# Editing a nanobody against an Arabidopsis Gnk2-homologous domain

The surface the binder covers is a patch of helices and adjoining loops on the Gnk2-homologous domain of putative cysteine-rich repeat secretory protein 5 from Arabidopsis thaliana. The binder is a 121-residue nanobody with three variable loops, CDR1 to CDR3.

Target sequence: SQMLIDCTQFDNVTRTSSYLSNRDTVLSTLRNRSSIGSYSNATAGLSPNTIYGMFLCRGDLNRTSCSDCVNATTLEIYKSCFYRKSALVISNECIVRYSNVSF

Starting binder: EVQLVESGGGLVQAGGSLRLSCAASGFTVSDSTTDWYRQAPGKQRVVVASIDTRGNTNYSNSVKGRFTISRDNAKNTVYLQMNSLKPEDTAVYYCAALVVDEERFEPDYYWGQGTQVTVSS

Folding the sequences together gives this model.
Amino acid sequence: SQMLIDCTQFDNVTRTSSYLSNRDTVLSTLRNRSSIGSYSNATAGLSPNTIYGMFLCRGDLNRTSCSDCVNATTLEIYKSCFYRKSALVISNECIVRYSNVSF
Amino acid sequence: EVQLVESGGGLVQAGGSLRLSCAASGFTVSDSTTDWYRQAPGKQRVVVASIDTRGNTNYSNSVKGRFTISRDNAKNTVYLQMNSLKPEDTAVYYCAALVVDEERFEPDYYWGQGTQVTVSS
């Protein structure tokens, strides 16, 4: 399936284990919650390394389809956006986003 | 077993060029984001160039226009062409790759041992 991938920028982000760990915690939390609901947000880490995330599945998806989409989308984030401060990925079935700025 | 081996570093005069190679084994380079990092003495290791699975490239402002990252899938190798070298480019350069277990959704990040680049004035 097609995905629109918007990783906001590659720049001078210092890739600390805390920043990446918080991002990974958020994404894992979103994957886990996609099996029980069609929307969630998640937050991990302390200032100034706080990461915010959300997923949204189309309202007509069953739990398996929503979970499959969020899983595939977070995989694409790892493949295409690993070092980015933020990312927004949109497919026909779901949206996944993470950022260092609250939204 | 995943391994990354850098080569091509050395001593070069300012204004010169070098091409670094990162030979990969244990995974296919086109399935991974691959990055070049550098670490100058006493400084943090920072990314200078990246190539993703789709072939999109990105560069730090300090090297943009002078460095080019590329990939040769037949040789399973990623390159960093460094032109118009300056003394401030002196650093150990590391190749790094994100290898993703698609069945488990578990990324793992691998580093080479680094290759020294020294640019004399």

All structures and changes in binding are computed, not measured. Numbering is sequential along each chain and follows no antibody scheme. Each mutant is made from, and compared with, the working design: the best binder so far.

## 1. A96F+V100Y+Y109I

These CDR3 edits enlarge Ala96 and Val100 and remove the ring of Tyr109. The old contacts are unknown, because the starting binder cannot be placed reliably on the target. Following the edits, the binder is predicted to bind as poorly as before. Its position stays uncertain, and the start remains the working design.

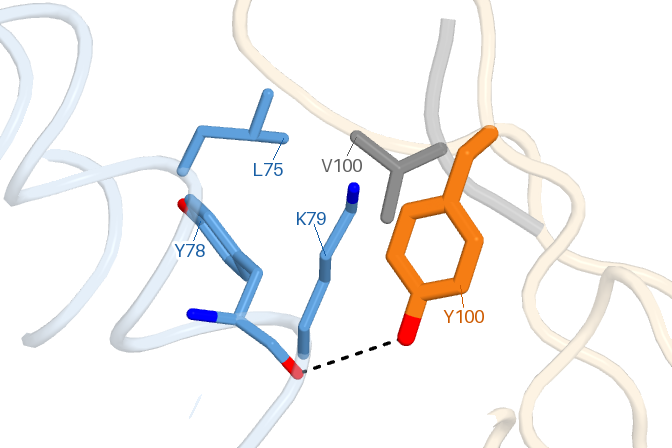
V100Y near target Leu75, Tyr78 and Lys79, with the old side chain gray, the new one orange and target residues blue. Here and below, any dashes link polar atoms that lie close in one sampled model; the description keeps to bonds found in a majority of the models.

## 2. R54Y+Y59W+F105D

Arg54 and Tyr59 in CDR2 take new aromatic side chains, and Phe105 in CDR3 becomes acidic. The edits leave an equally poor predicted binder, with no defined interface, and are dropped.

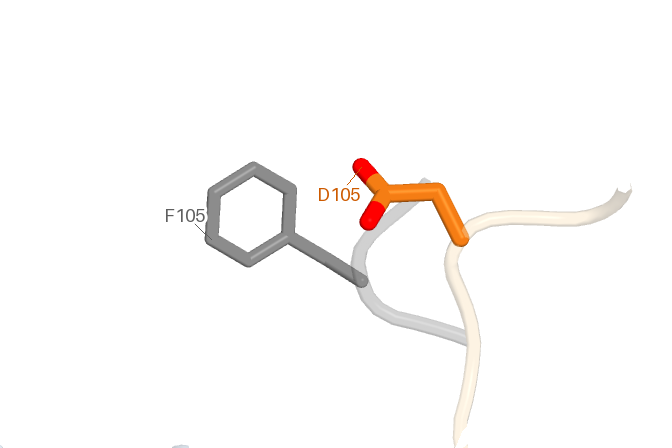
F105D, with the old binder laid onto the new pose and no target residue close enough to draw.

## 3. N58S+F105I

Asn58 in CDR2 shortens, and Phe105 trades its ring for a branched chain. Predicted binding strength seems level with the working design. No dependable contacts emerge, and neither edit is kept.

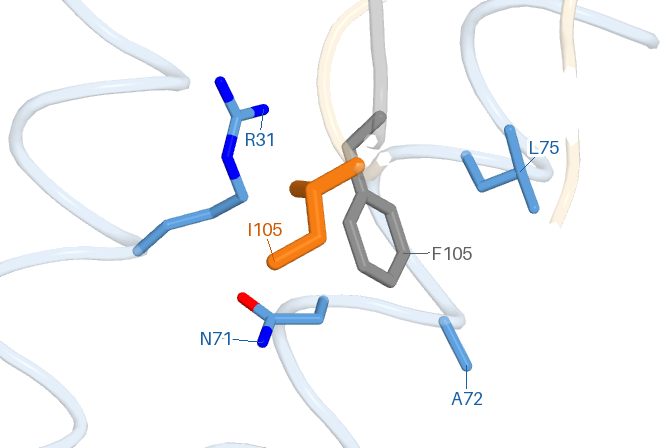
F105I near target Arg31, Asn71, Ala72 and Leu75.

## 4. Y109D

A small acid replaces Tyr109 in CDR3. Following Y109D, the binder is expected to bind just as poorly. Its placement remains unresolved, and tyrosine stays.

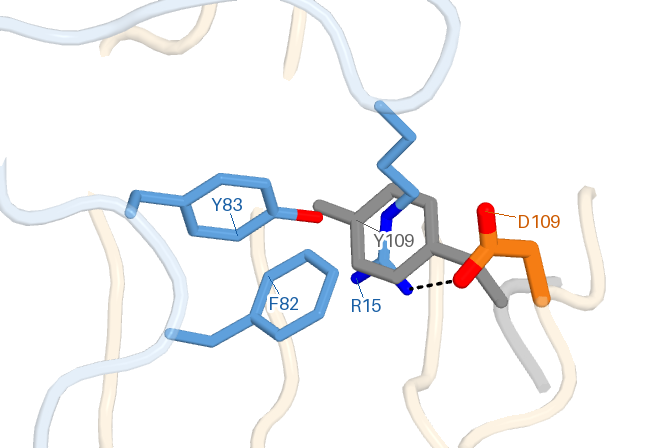
Y109D near target Arg15, Phe82 and Tyr83.

## 5. N58M+A96L+E102D

Asn58 and Ala96 gain hydrophobic bulk, while Glu102 in CDR3 shortens but keeps its charge. This leaves the modelled binder no better or worse, still without a settled orientation, and the edits are discarded.

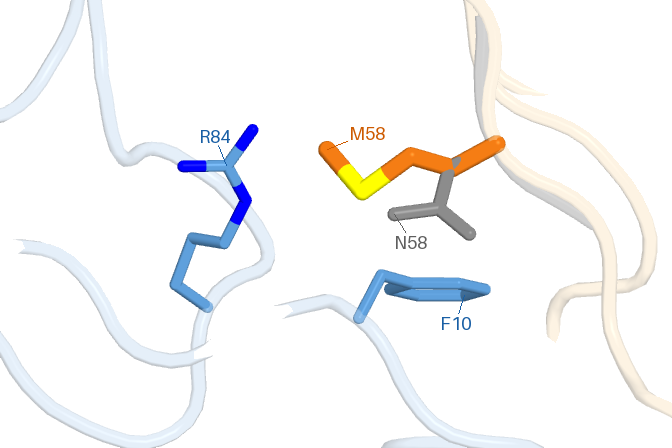
N58M near target Phe10 and Arg84, with the old binder laid onto the new pose.

## 6. V100S+Y109D

Both edits put smaller, more polar residues into CDR3. Computed binding seems as poor as for the working design, which stays unchanged. There are no trustworthy contacts to interpret.

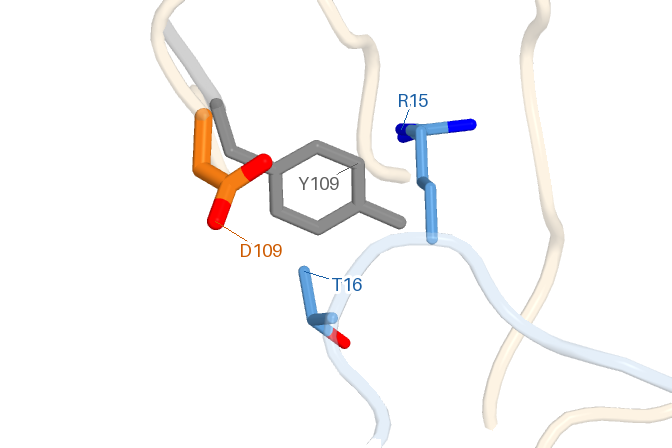
Y109D near target Arg15 and Thr16, with the old binder superposed on the new pose.

## 7. F105S+P107V+Y109P

CDR3 loses two aromatic rings, and its backbone-restricting proline moves from position 107 to 109. Following these edits, predicted binding is equally poor. The interface remains undefined, and the mutant is set aside.

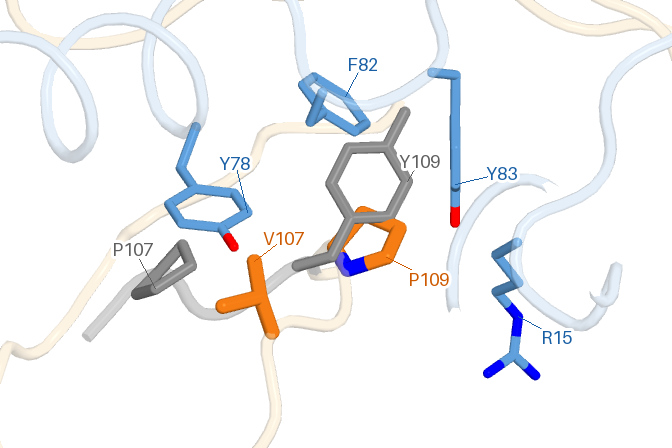
Y109P and P107V near target Arg15, Tyr78, Phe82 and Tyr83, with the old binder laid onto the new pose.

## 8. D52N

Asp52 in CDR2, which has no established partner, becomes a neutral amide of similar size. D52N leaves a stronger predicted binder and enters the working design.

The binder now has a defined position, with Asn52 hydrogen-bonded to the backbone of target Ser80. The likely reason is that asparagine can donate a hydrogen bond to a backbone carbonyl, which charged aspartate cannot.

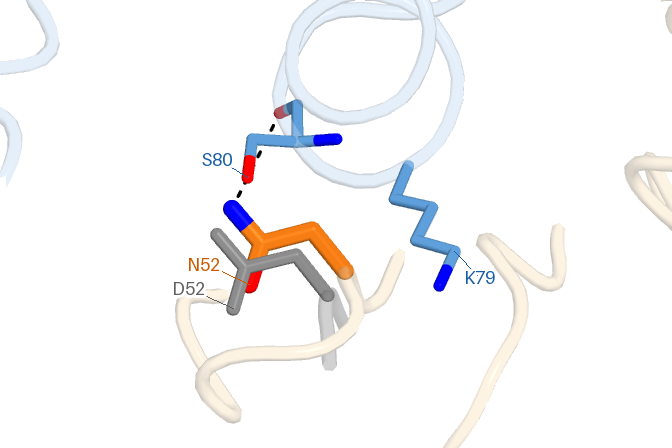
D52N near target Lys79 and Ser80.

## 9. D31E+N58D+F105L

Asp31 in CDR1 grazes target Lys79, and Asn58 grazes target Arg84. Phe105 lies against target Arg31, Asn71 and Leu75, its backbone hydrogen-bonded to that arginine. Predicted binding strength is probably lower than for the working design, which is retained.

The mutant can no longer be placed reliably, so contacts cannot show which edit matters.

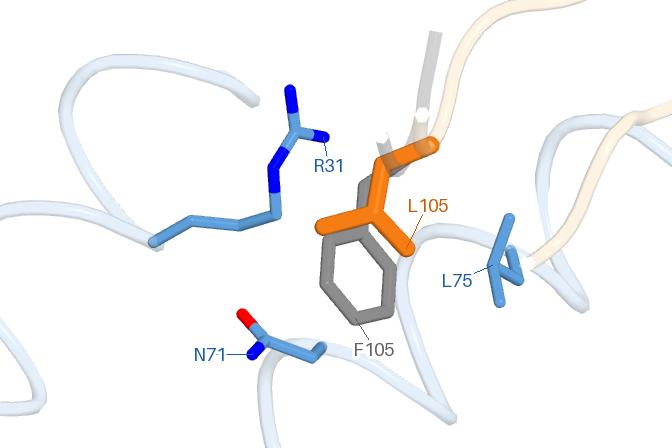
F105L near target Arg31, Asn71 and Leu75.

## 10. L98V+F105V+Y109H

In CDR3, Leu98 touches target Tyr78 and Phe82, and Phe105 covers target Arg31, Asn71 and Leu75. Tyr109 meets target Phe82 and hydrogen-bonds to target Asp24. Following the edits, the binder is expected to bind less tightly, and none is kept.

The defined interface disappears, perhaps because three contacting side chains shrink at once.

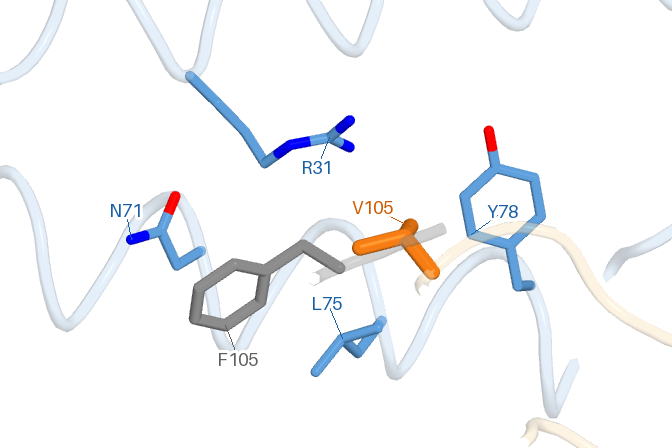
F105V near target Arg31, Asn71, Leu75 and Tyr78.

## 11. T53V+L98V+V100I

Thr53 in CDR2 rests on target Lys79, Leu98 on target Tyr78 and Phe82, and Val100 on target Leu75. The edits leave a much stronger predicted binder, which becomes the working design.

The binder shifts. Val53 stays on target Lys79, Val98 keeps target Phe82, and Ile100 meets target Tyr78. Binder Pro107 gains contact with target Phe82 as binder Thr33 loses it, and binder Arg54 reaches target Ser80, near the like charge of target Lys79. Redistributing hydrophobic bulk may improve the fit around the target's rings, though no edit is isolated here.

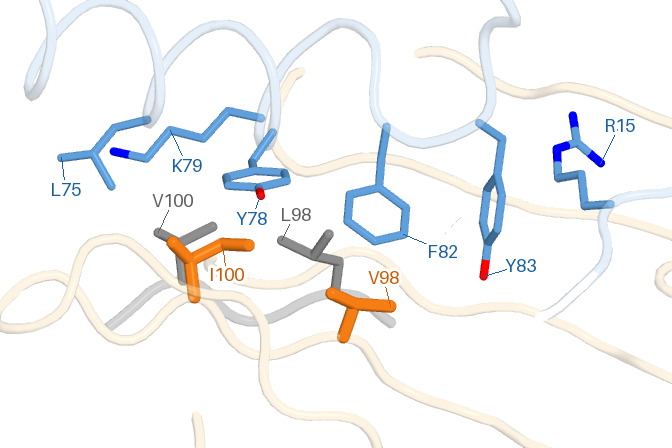
L98V and V100I near target Arg15, Leu75, Tyr78, Lys79, Phe82 and Tyr83.

## 12. V98I+F105L+E106R

Val98 touches target Phe82, and Phe105 covers target Arg31, Asn71 and Leu75. Its neighbor Glu106 forms a salt bridge with target Arg31 and a hydrogen bond with target Ser28. Modelled binding seems weaker than for the working design, so the edits are dropped.

Ile98 adds target Tyr83, but Leu105 loses target Leu75 and the backbone bond to target Arg31, while Arg106 finds no lasting partner. Reversing a charge beside a target arginine plausibly contributes.

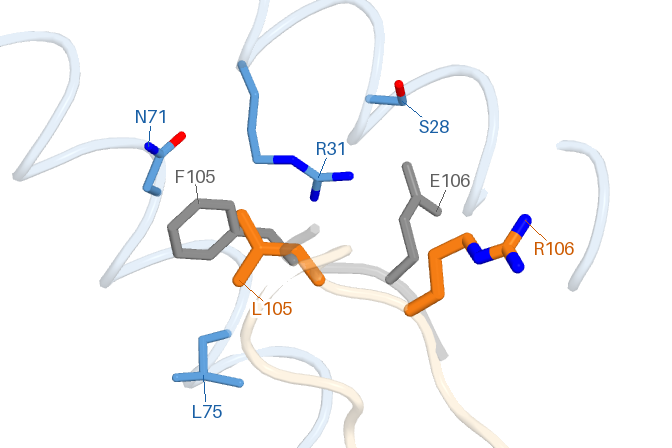
F105L and E106R near target Ser28, Arg31, Asn71 and Leu75.

## 13. F105I+D108N

Phe105 holds the same patch around target Arg31, while Asp108 in CDR3 has no persistent contact. Following these edits, the binder is predicted to bind more tightly, and both are carried forward.

Ile105 keeps the packing and adds target Tyr78, though without the backbone bond. Asn108 remains unengaged. Binder Glu106 loses its salt bridge, and binder Tyr109 its bond to target Asp24. With these mixed changes, the contacts do not clearly explain the gain.

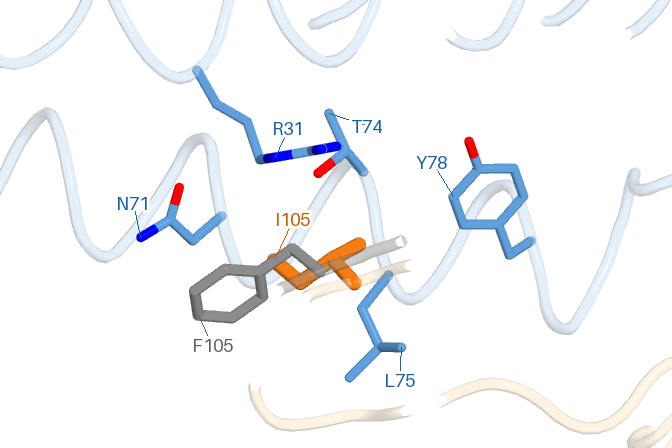
F105I near target Arg31, Asn71, Thr74, Leu75 and Tyr78.

## 14. T33F+R54E+I105Y

Thr33 in CDR1 touches target Tyr83. Arg54 forms a salt bridge with target Glu76 and leans on target Lys79 and Ser80. Ile105 spans target Arg31, Asn71, Leu75 and Tyr78. Predicted binding strength seems lower, and the working design stands.

Phe33 adds target Phe82, Glu54 disengages, and Tyr105 regains the backbone bond but loses target Tyr78. Binder Asn52 also loses its hydrogen bond. Repulsion from target Glu76 or crowding by the new CDR1 ring may loosen CDR2.

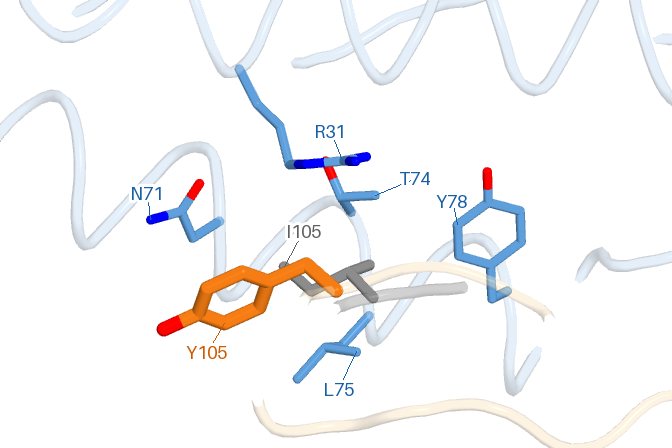
I105Y near target Arg31, Asn71, Thr74, Leu75 and Tyr78.

## 15. D31E+T33V+N56I

Thr33 touches target Tyr83, whereas Asp31 in CDR1 and Asn56 in CDR2 have no stable partners. The edits leave a stronger predicted binder, and all join the working design.

Val33, with a methyl in place of threonine's hydroxyl, contacts both target Phe82 and Tyr83. A compact nonpolar residue may suit those rings. Glu31 and Ile56 stay unengaged, but could contribute indirectly.

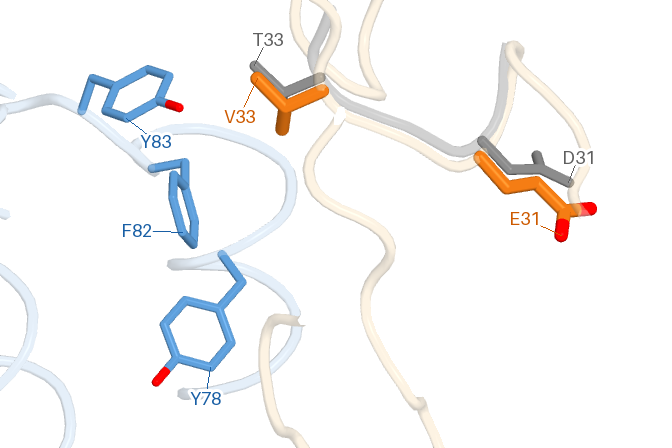
T33V and D31E, shown with target Tyr78, Phe82 and Tyr83.

## 16. I100V

Ile100, which lies against target Tyr78 and Lys79, loses one carbon. Following I100V, the binder is expected to bind less tightly, so isoleucine stays.

Val100 keeps target Tyr78 but no longer reaches target Lys79, and binder Pro107 leaves target Asp24. The extra carbon probably fills space against the target helix.

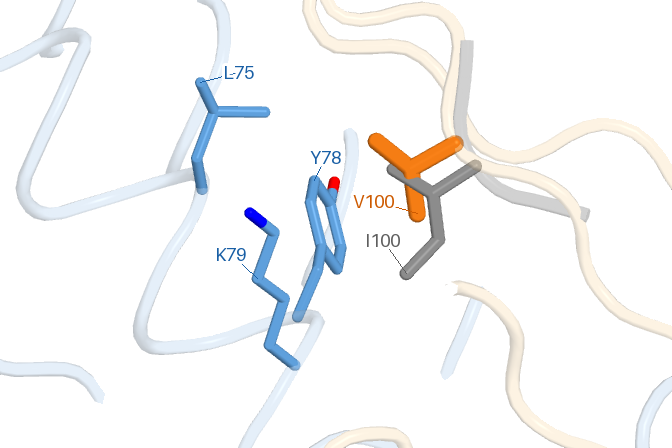
I100V near target Leu75, Tyr78 and Lys79.

## 17. V33L+N52Q+V53E

Val33 touches target Phe82 and Tyr83, and Asn52 bonds to the backbone of target Ser80. Val53 rests on target Lys79, with a hydrogen bond between their backbones. The edits leave a far weaker predicted binder and are discarded.

Leu33 keeps both aromatic contacts, but Gln52 and Glu53 disengage, and binder Arg54 loses its salt bridge to target Glu76. The longer side chains, one of them charged, probably prevent the close approach of CDR2.

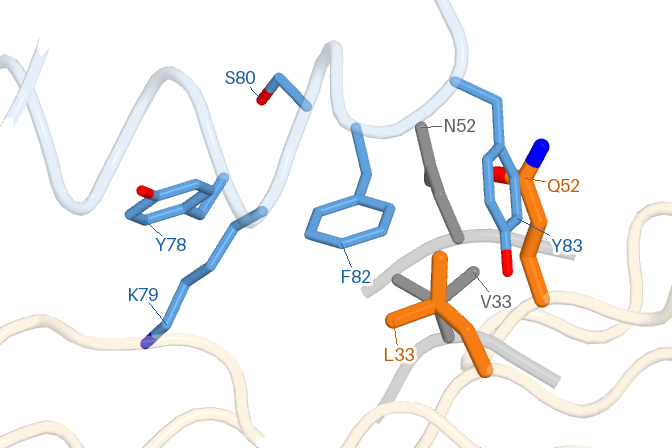
V33L and N52Q near target Tyr78, Lys79, Ser80, Phe82 and Tyr83.

## 18. I105F

Ile105 covers target Arg31, Asn71, Leu75 and Tyr78, and in the working design its backbone now bonds to that arginine. With phenylalanine restored, predicted binding seems about level, and isoleucine is retained.

Phe105 loses the bond and target Tyr78, while contacts around target Arg15 rearrange. Either residue appears acceptable, so the gain in mutant 13 may reflect D108N or the surrounding sequence at that stage.

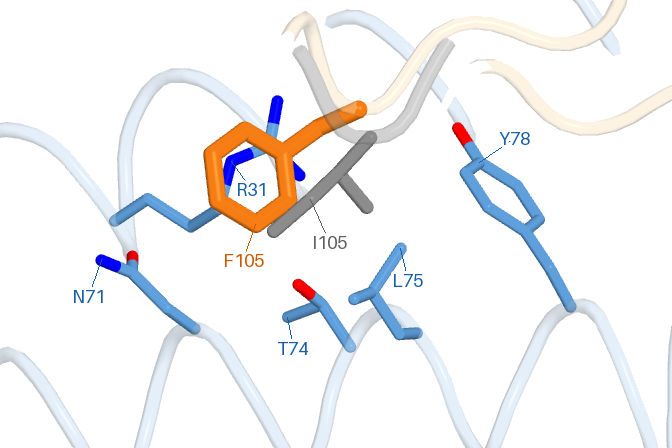
I105F near target Arg31, Asn71, Thr74, Leu75 and Tyr78.

## The final design and what the target favors

The best design is mutant 15, which carries D31E+T33V+D52N+T53V+N56I+L98V+V100I+F105I+D108N and is predicted to bind far better than the start, through a confidently modelled interface.

Final binder: EVQLVESGGGLVQAGGSLRLSCAASGFTVSESVTDWYRQAPGKQRVVVASINVRGITNYSNSVKGRFTISRDNAKNTVYLQMNSLKPEDTAVYYCAAVVIDEERIEPNYYWGQGTQVTVSS

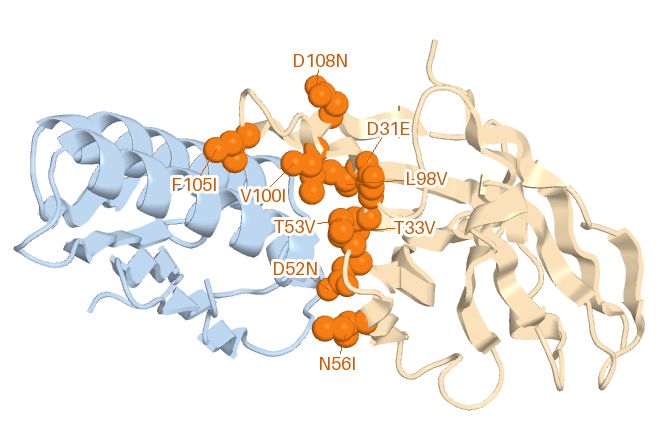
The final complex, with the target pale blue, the binder pale orange and side chains that differ from the start as orange spheres.

The predictions favor hydrophobic cover for target Tyr78, Phe82 and Tyr83, supplied by binder Val33, Val98, Ile100, Pro107 and Tyr109. Binder position 105 accepts isoleucine or phenylalanine against target Arg31, Asn71 and Leu75. In CDR2, they favor a short amide at 52 and a compact residue at 53, both bonding to the target backbone. Asn52 and Ile100 have the clearest support, each from a single edit.

Around this core, binder Asp35, Arg54 and Glu102 form salt bridges with target Arg15, Glu76 and Lys79, respectively. Binder framework residues Tyr37 and Val47 also engage target Arg15.

The predictions disfavor aspartate at binder position 52 and shortening Ile100. On the less direct evidence of combined edits, they also disfavor lengthening residues 52 and 53, reversing the charge at 54 or 106, and shrinking several CDR3 contact residues at once.